# Mutating a minibinder against dynein light chain 2

Target, cytoplasmic dynein light chain 2: MSDRKAVIKNADMSEDMQQDAVDCATQAMEKYNIEKDIAAYIKKEFDKKYNPTWHCIVGRNFGSYVTHETKHFIYFYLGQVAILLFKSG

Starting binder, 91 residues: GVPDELFEEVRRYVEEYLRRFREGPYTLEELHAIAEELARRIRRRFGFKVLAIVVWEDGEAIIFLQAGPGADLVVYIYEDNGVLRATLERD

Here is the predicted structure of the unmutated complex.
Amino acid sequence: MSDRKAVIKNADMSEDMQQDAVDCATQAMEKYNIEKDIAAYIKKEFDKKYNPTWHCIVGRNFGSYVTHETKHFIYFYLGQVAILLFKSG
Amino acid sequence: GVPDELFEEVRRYVEEYLRRFREGPYTLEELHAIAEELARRIRRRFGFKVLAIVVWEDGEAIIFLQAGPGADLVVYIYEDNGVLRATLERD
């Protein structure tokens, strides 16, 4: 069982897709240490499973604001890392 | 993607907008207001859709934009020794 705690802050997507995002981020962080590489992995996996075009941002500082006008949006923490993932289009 | 000429026009527009602001430091609330106003100006000037705005506690604001189908653009706003600067990325 992973010792990283997932905390979903904002989501506009199915629960199954939310779980996929958390799982995908967990896998990405097991493979990569650099935030840009983690984000690229997540984007690529979601483009494959759920069609283009996804955007992903990974950061170490917690955000104060998140707003969006998209469908299929999730903003969550996994441990100390903040992850934003959404589909444009 | 966003065509080169449009990308450079947006970049110049963003850079010109940011030159208006005093040297920092900036609060997160101030950065959010700056990012929201810039997003509104970009929408008015270029017709882009504003997809998302994020403001990090370390003083970086990010604006996600869609110029058209398959033509996404990201504006990163940050402080460099108190001066607001931006970088832009496309697709």

The site centers on the target strand running from Phe62 to Val66 and the loop after it. The binder's first strand pairs with this stretch through backbone hydrogen bonds. Alongside lie the target's hydrophobic Ile57, Leu84 and Phe86, bordered by its polar Lys43, His55 and Ser88.

Every structure here is modeled, and every outcome is a prediction drawn from it, not a measurement. Each mutant is made from and compared with the reference, the best design so far.

## The paired strand and its neighbors

Binder Gln66 to Glu, on the second strand, leaves the ranking about level. The glutamine only grazes target Ser88 and Gly89, whereas the glutamate hydrogen bonds to the Gly89 backbone, and binder Asp91 gains contact with target His55. The cost of desolvating a charge may offset the new bond. The mutation is not kept.

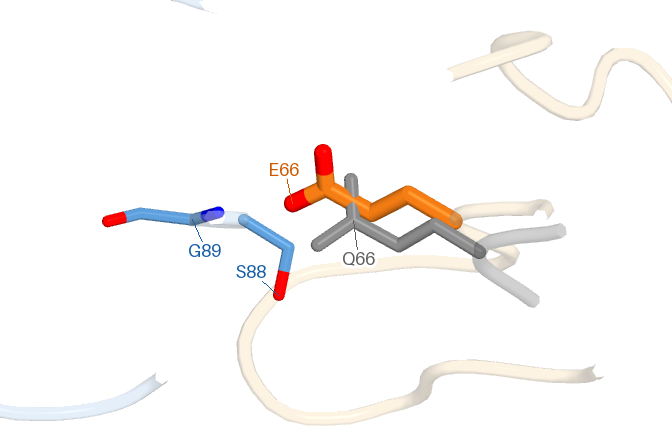
Binder Gln66 to Glu beside target Ser88 and Gly89, with the old side chain gray, the new one orange and target residues blue. The close-ups each come from a single predicted structure, whose polar contacts are dashed; only those that persist from model to model count as bonds in the text.

Binder His32 to Gln with Ala71 to Ser also ties with the reference. On the second helix, position 32 trades packing against target Tyr65 for a hydrogen bond to target Ser64, while binder Val54 loses target Val66. Position 71 has no steady target contact in either form.

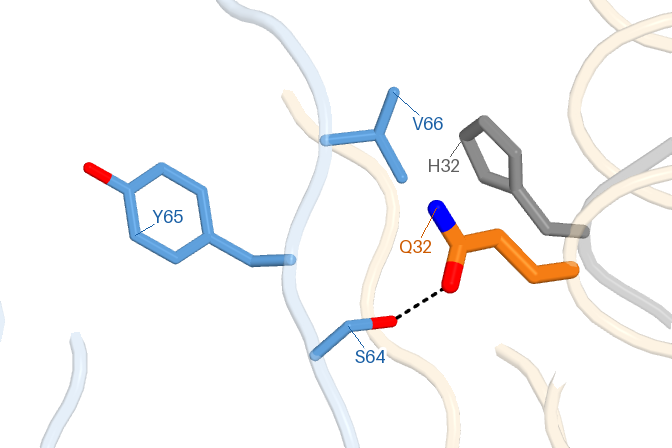
Binder His32 to Gln near target Ser64, Tyr65 and Val66.

Binder Ala52 to Val is strongly disfavored by the calculation. The alanine rests against target His68, but the mutant cannot be placed reliably on the target. Valine adds two methyl groups close to the backbone, so a likely explanation is that there is too little room for them where the strands pair.

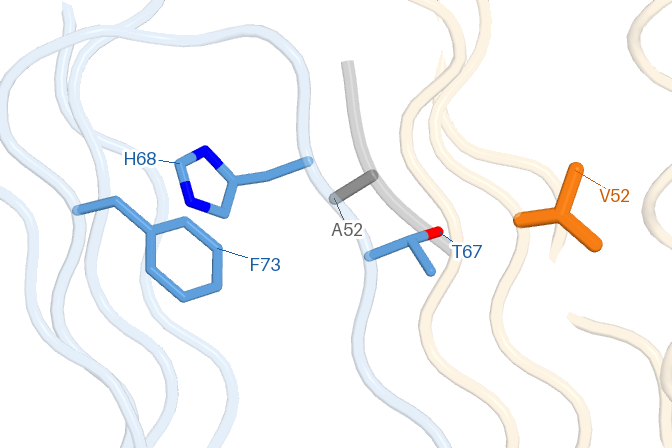
Binder Ala52 to Val, laid onto the reference pose, with target Thr67, His68 and Phe73.

With binder Trp56 changed to Tyr, predicted binding is essentially unchanged. Tryptophan touches target Ile57, Asn61, Phe62 and Ala82, and tyrosine retains only Ile57. Binder Val50 gains a backbone hydrogen bond with target Glu69, while binder Val54 loses target Val66. The indole's broad coverage appears dispensable.

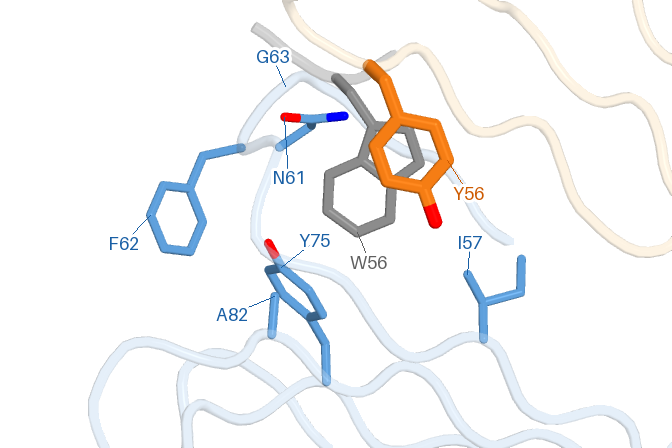
Binder Trp56 to Tyr among target Ile57, Asn61, Phe62 and Ala82.

The mutant combining binder Glu29 to Tyr and Ile53 to Arg ranks far lower. In the reference, Glu29 makes no steady target contact and Ile53 pairs its backbone with target Thr67. The mutant yields no trustworthy bound model. Losing a strand-favoring isoleucine may unsettle the pairing, though the two mutations cannot be separated.

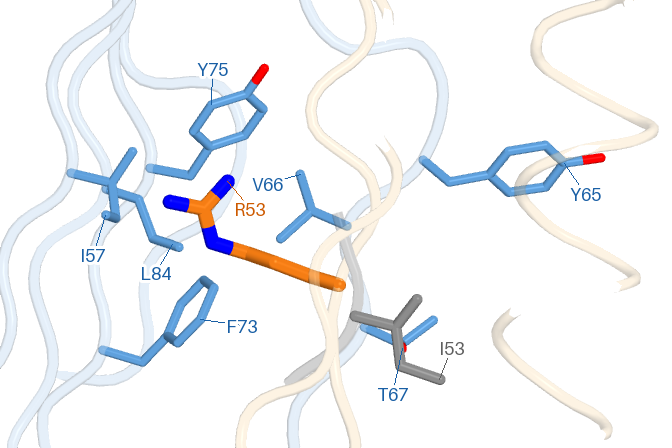
Binder Ile53 to Arg, overlaid on the reference pose, near target Tyr65, Val66 and Thr67.

## The hydrophobic patch around target Ile57

Binder Phe64 to Leu with Tyr76 to Ile is inferior by the score. Phe64 lies against target Ile57 and Phe86, while Tyr76 only brushes Ile57. The mutant's placement is uncertain, so its contacts cannot be read. Removing both rings may leave the patch underfilled or disturb the binder's own sheet.

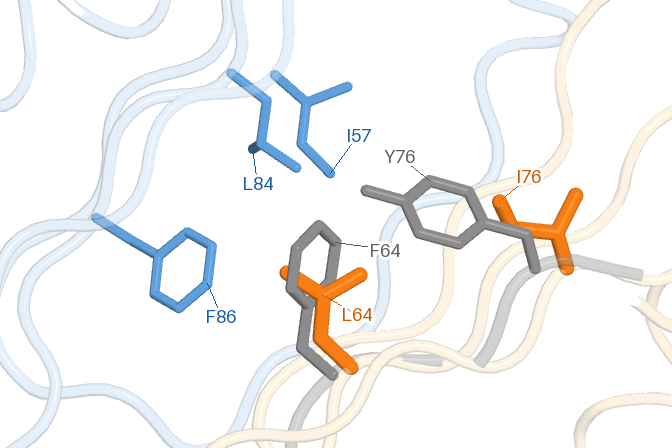
Binder Phe64 to Leu and Tyr76 to Ile, with target Ile57, Leu84 and Phe86.

Binder Trp56 to Met ranks higher and replaces the starting design as the reference. Methionine keeps target Ile57 and Phe62 but gives up Asn61 and Ala82. Elsewhere, binder His32 and Gln66 gain hydrogen bonds to target Ser64 and Ser88, respectively, and binder Asp91 forms a salt bridge with target Lys43. Binder Ala52 loses target His68, and binder Ile53 loses its backbone bond with target Thr67. A slim, flexible side chain may let the whole binder settle differently than either aromatic ring does.

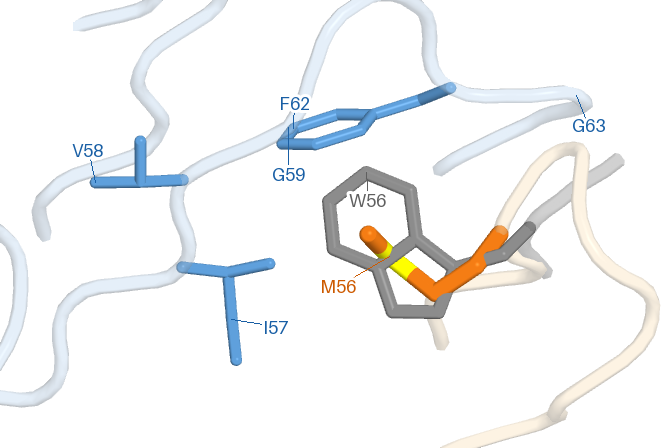
Binder Trp56 to Met, with the old binder laid onto the new pose, near target Ile57 and Phe62.

Predicted binding is much weaker for binder Val54 to Phe with Phe64 to Ile. Position 54 extends its reach from target Phe62 to include Ile57 and Leu84, while position 64 keeps target Ile57 and Phe86 but loses His55. Binder Leu51 gains target Thr70, yet binder Met56 loses target Ile57, and hydrogen bonds to target Ser64 and Asn61 disappear. The new ring may displace its neighbors, although the loss of Phe64 could matter as much.

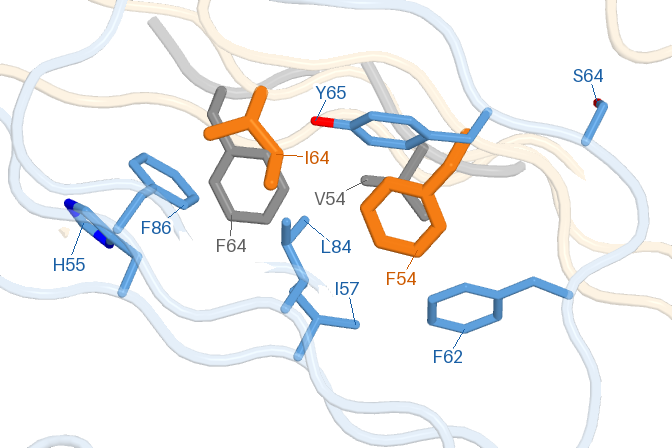
Binder Val54 to Phe and Phe64 to Ile, with target His55, Ile57, Phe62, Leu84 and Phe86.

## The polar rim

Binder Lys49 to His with Asp91 to Ile makes no appreciable difference to the ranking and is not kept. His49 still touches target Glu69 and adds a hydrogen bond to it. Ile91 stays against target His55 but cannot form the salt bridge with target Lys43. The gain and loss may cancel, or both may be small.

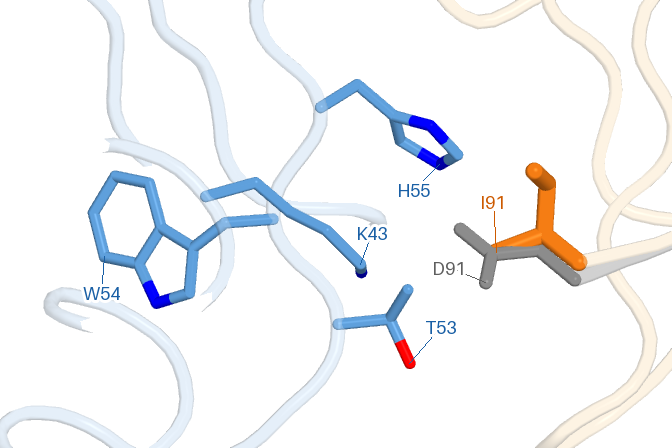
Binder Asp91 to Ile near target Lys43, Thr53 and His55.

The calculation favors binder Phe21 to Leu with Asp91 to Glu, and both mutations enter the reference. Loop position 21 has no steady target contact before or after. Glu91, like the aspartate, pairs with target Lys43 and rests on target His55. Its extra methylene might ease the salt bridge geometry, but the unchanged contacts do not explain the gain or show which mutation supplies it.

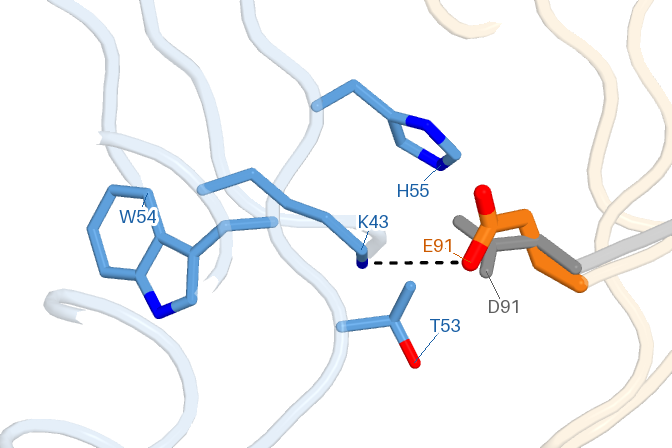
Binder Asp91 to Glu beside target Lys43, Thr53 and His55.

## Along the binder's sheet

Binder Val55 to His with Gln66 to Glu is superior by the score, and both are carried forward. Position 55 keeps its backbone pairing with target Gly63 but loses that with Ser64. Position 66 moves its hydrogen bond from target Ser88 to the Gly89 backbone. The backbones of binder Val50 and Leu51 gain bonds to target Thr67, while binder His32 leaves target Ser64 and binder Val50 leaves target His68. Glu66 alone is neutral in the starting design, so the gain may come from the histidine or depend on the new background.

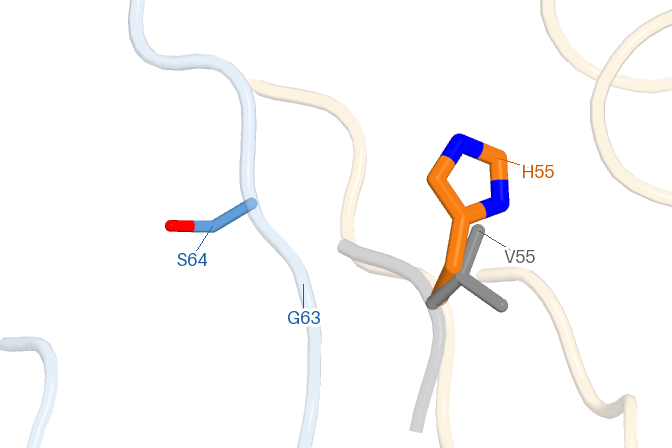
Binder Val55 to His alongside target Gly63 and Ser64.

Binder Val54 to Leu with Glu91 to Gln ranks far lower. Leucine keeps target Ile57 but exchanges Phe62 for Tyr65 and Leu84, and binder Leu51 comes away from target Glu69 and Thr70. Gln91 retains target His55 without the Lys43 salt bridge or the Thr53 contact. Since the Ile91 mutant tolerates losing that bridge, extra bulk at position 54 is a plausible but unproven cause.

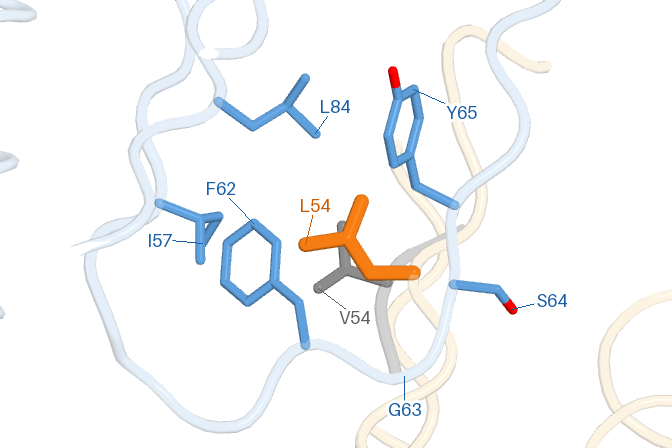
Binder Val54 to Leu among target Ile57, Phe62, Tyr65 and Leu84.

For binder Leu51 to Val with Glu57 to Gln, predicted binding is much weaker. Val51 still touches target Thr70, Phe86 and Ser88, but its backbone pairs with target His68 and Glu69 instead of Thr67. Binder Ile53 likewise switches from target Tyr65 to Val66. In the following loop, Gln57 adds hydrogen bonds to the backbones of target Asn61 and Phe62. The strand seems to slip out of register, and the added bonds do not compensate.

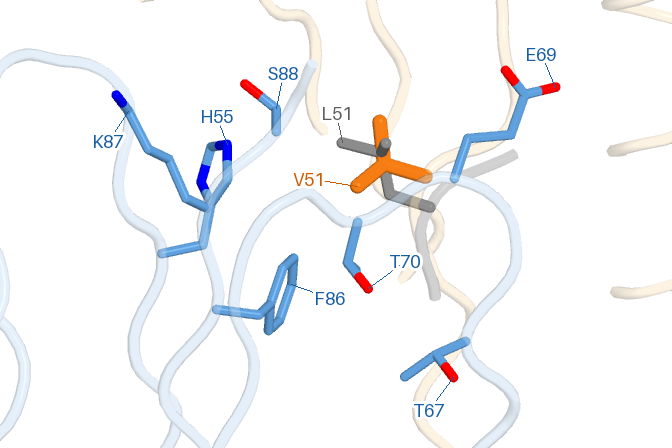
Binder Leu51 to Val, with target Thr67, Glu69, Thr70, Phe86 and Ser88.

The calculation disfavors binder Ile53 to Leu with Met56 to Trp. Position 53 keeps its backbone bond with target Tyr65. Tryptophan adds target Gly59 and Asn61 to the Ile57 and Phe62 contacts, while binder Leu51 loses target Glu69. This agrees with the earlier preference for methionine, though Leu53 may contribute.

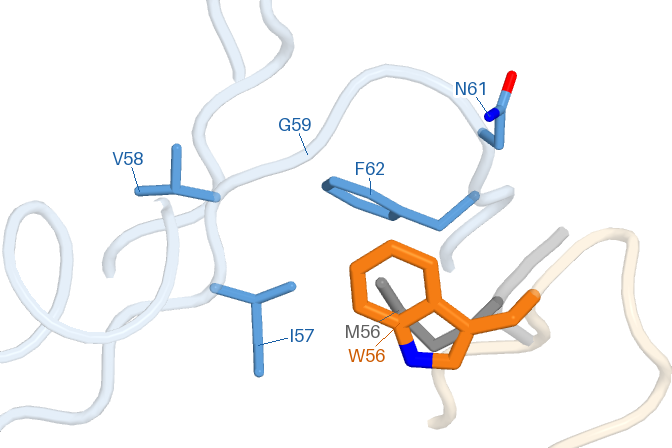
Binder Met56 to Trp near target Ile57, Gly59, Asn61 and Phe62.

Binder Ala52 to Gly with Phe64 to Ser is far inferior by the score. In the reference, Ala52 nestles against target Val66 and Phe86, and Phe64 covers target His55, Ile57 and Phe86. No dependable bound arrangement emerges for the mutant. Both mutations remove nonpolar surface, and glycine may also loosen the strand.

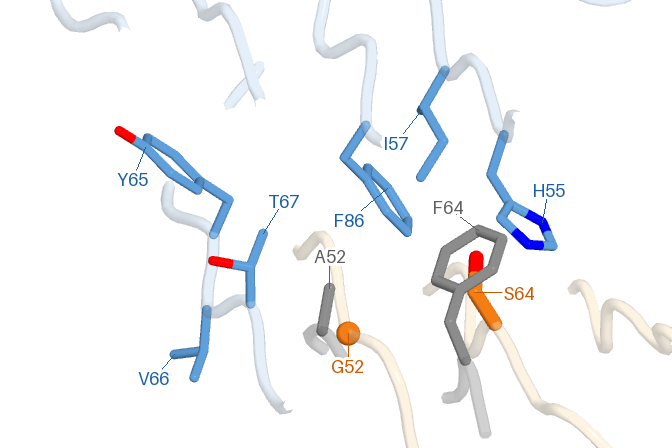
Binder Phe64 to Ser and Ala52 to Gly, with target His55, Ile57, Val66 and Phe86.

A mutant carrying binder Leu51 to Tyr and Glu91 to Tyr ranks much lower. Tyr51 keeps the backbone bonds to target Thr67 but loses target Phe86. It hydrogen bonds to the backbone of target Gly89, which binder Glu66 no longer does. Tyr91 touches target Lys43 and His55 without a salt bridge, and binder positions 72 and 91 both lose target Thr53. The rings may be too bulky to preserve the surrounding contacts.

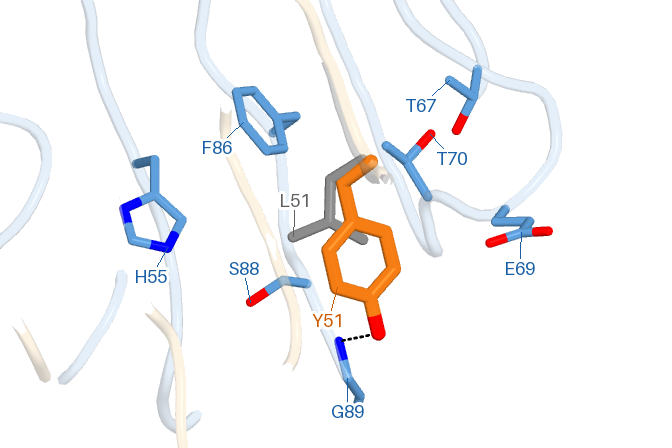
Binder Leu51 to Tyr among target Thr67, Thr70, Phe86, Ser88 and Gly89.

Binder His55 to Val with Phe64 to Tyr gives weaker predicted binding. Position 55 still pairs with target Gly63, and position 64 still meets target His55, Ile57 and Phe86, so the contacts leave the drop unexplained. Burying a hydroxyl in a nonpolar patch could be costly, as could giving up the binder's histidine.

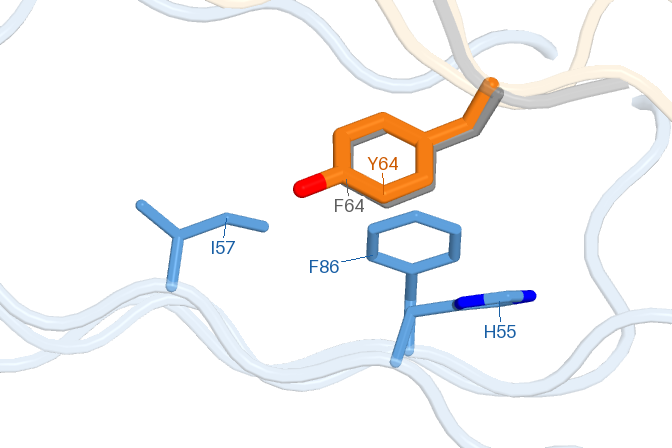
Binder Phe64 to Tyr beside target His55, Ile57 and Phe86.

## The whole interface

The best design carries binder Phe21 to Leu, Val55 to His, Trp56 to Met, Gln66 to Glu and Asp91 to Glu. It ranks far higher than the start, and its interface is modeled with confidence.

Final binder: GVPDELFEEVRRYVEEYLRRLREGPYTLEELHAIAEELARRIRRRFGFKVLAIVHMEDGEAIIFLEAGPGADLVVYIYEDNGVLRATLERE

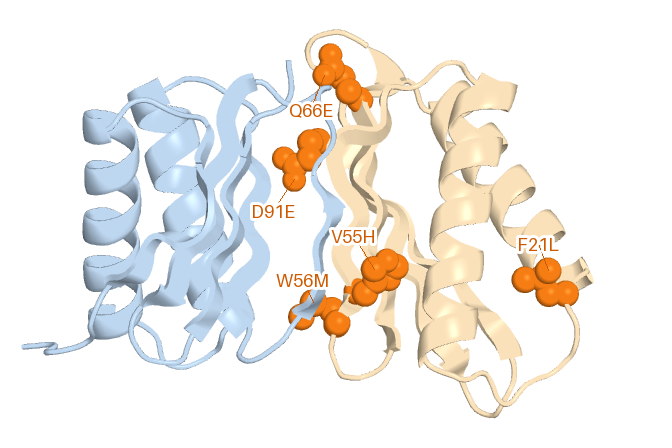
The final complex, with the target pale blue, the binder pale orange and side chains that differ from the start as orange spheres.

The predictions favor a binder strand held in register, with the backbones of Leu51, Ile53 and His55 paired to target Thr67, Tyr65 and Gly63. Along that strand they favor closely sized nonpolar side chains: leucine at 51, small alanine at 52, compact valine at 54 and flexible methionine at 56. Next to it, binder Phe64 covers target Ile57 and Phe86. Every mutant replacing that ring ranks lower, though each has a second mutation, and among these positions only the preferences at 52 and 56 are isolated.

At the rim, the favored design uses carboxylates: binder Glu66 at the backbone of target Gly89, binder Asp72, never varied here, at target His55 and Ser88, and binder Glu91 at target Lys43. The calculations argue against enlarging binder positions 51, 52 or 54, stripping nonpolar surface from 52 and 64, or accepting extra contacts at the price of a shifted strand.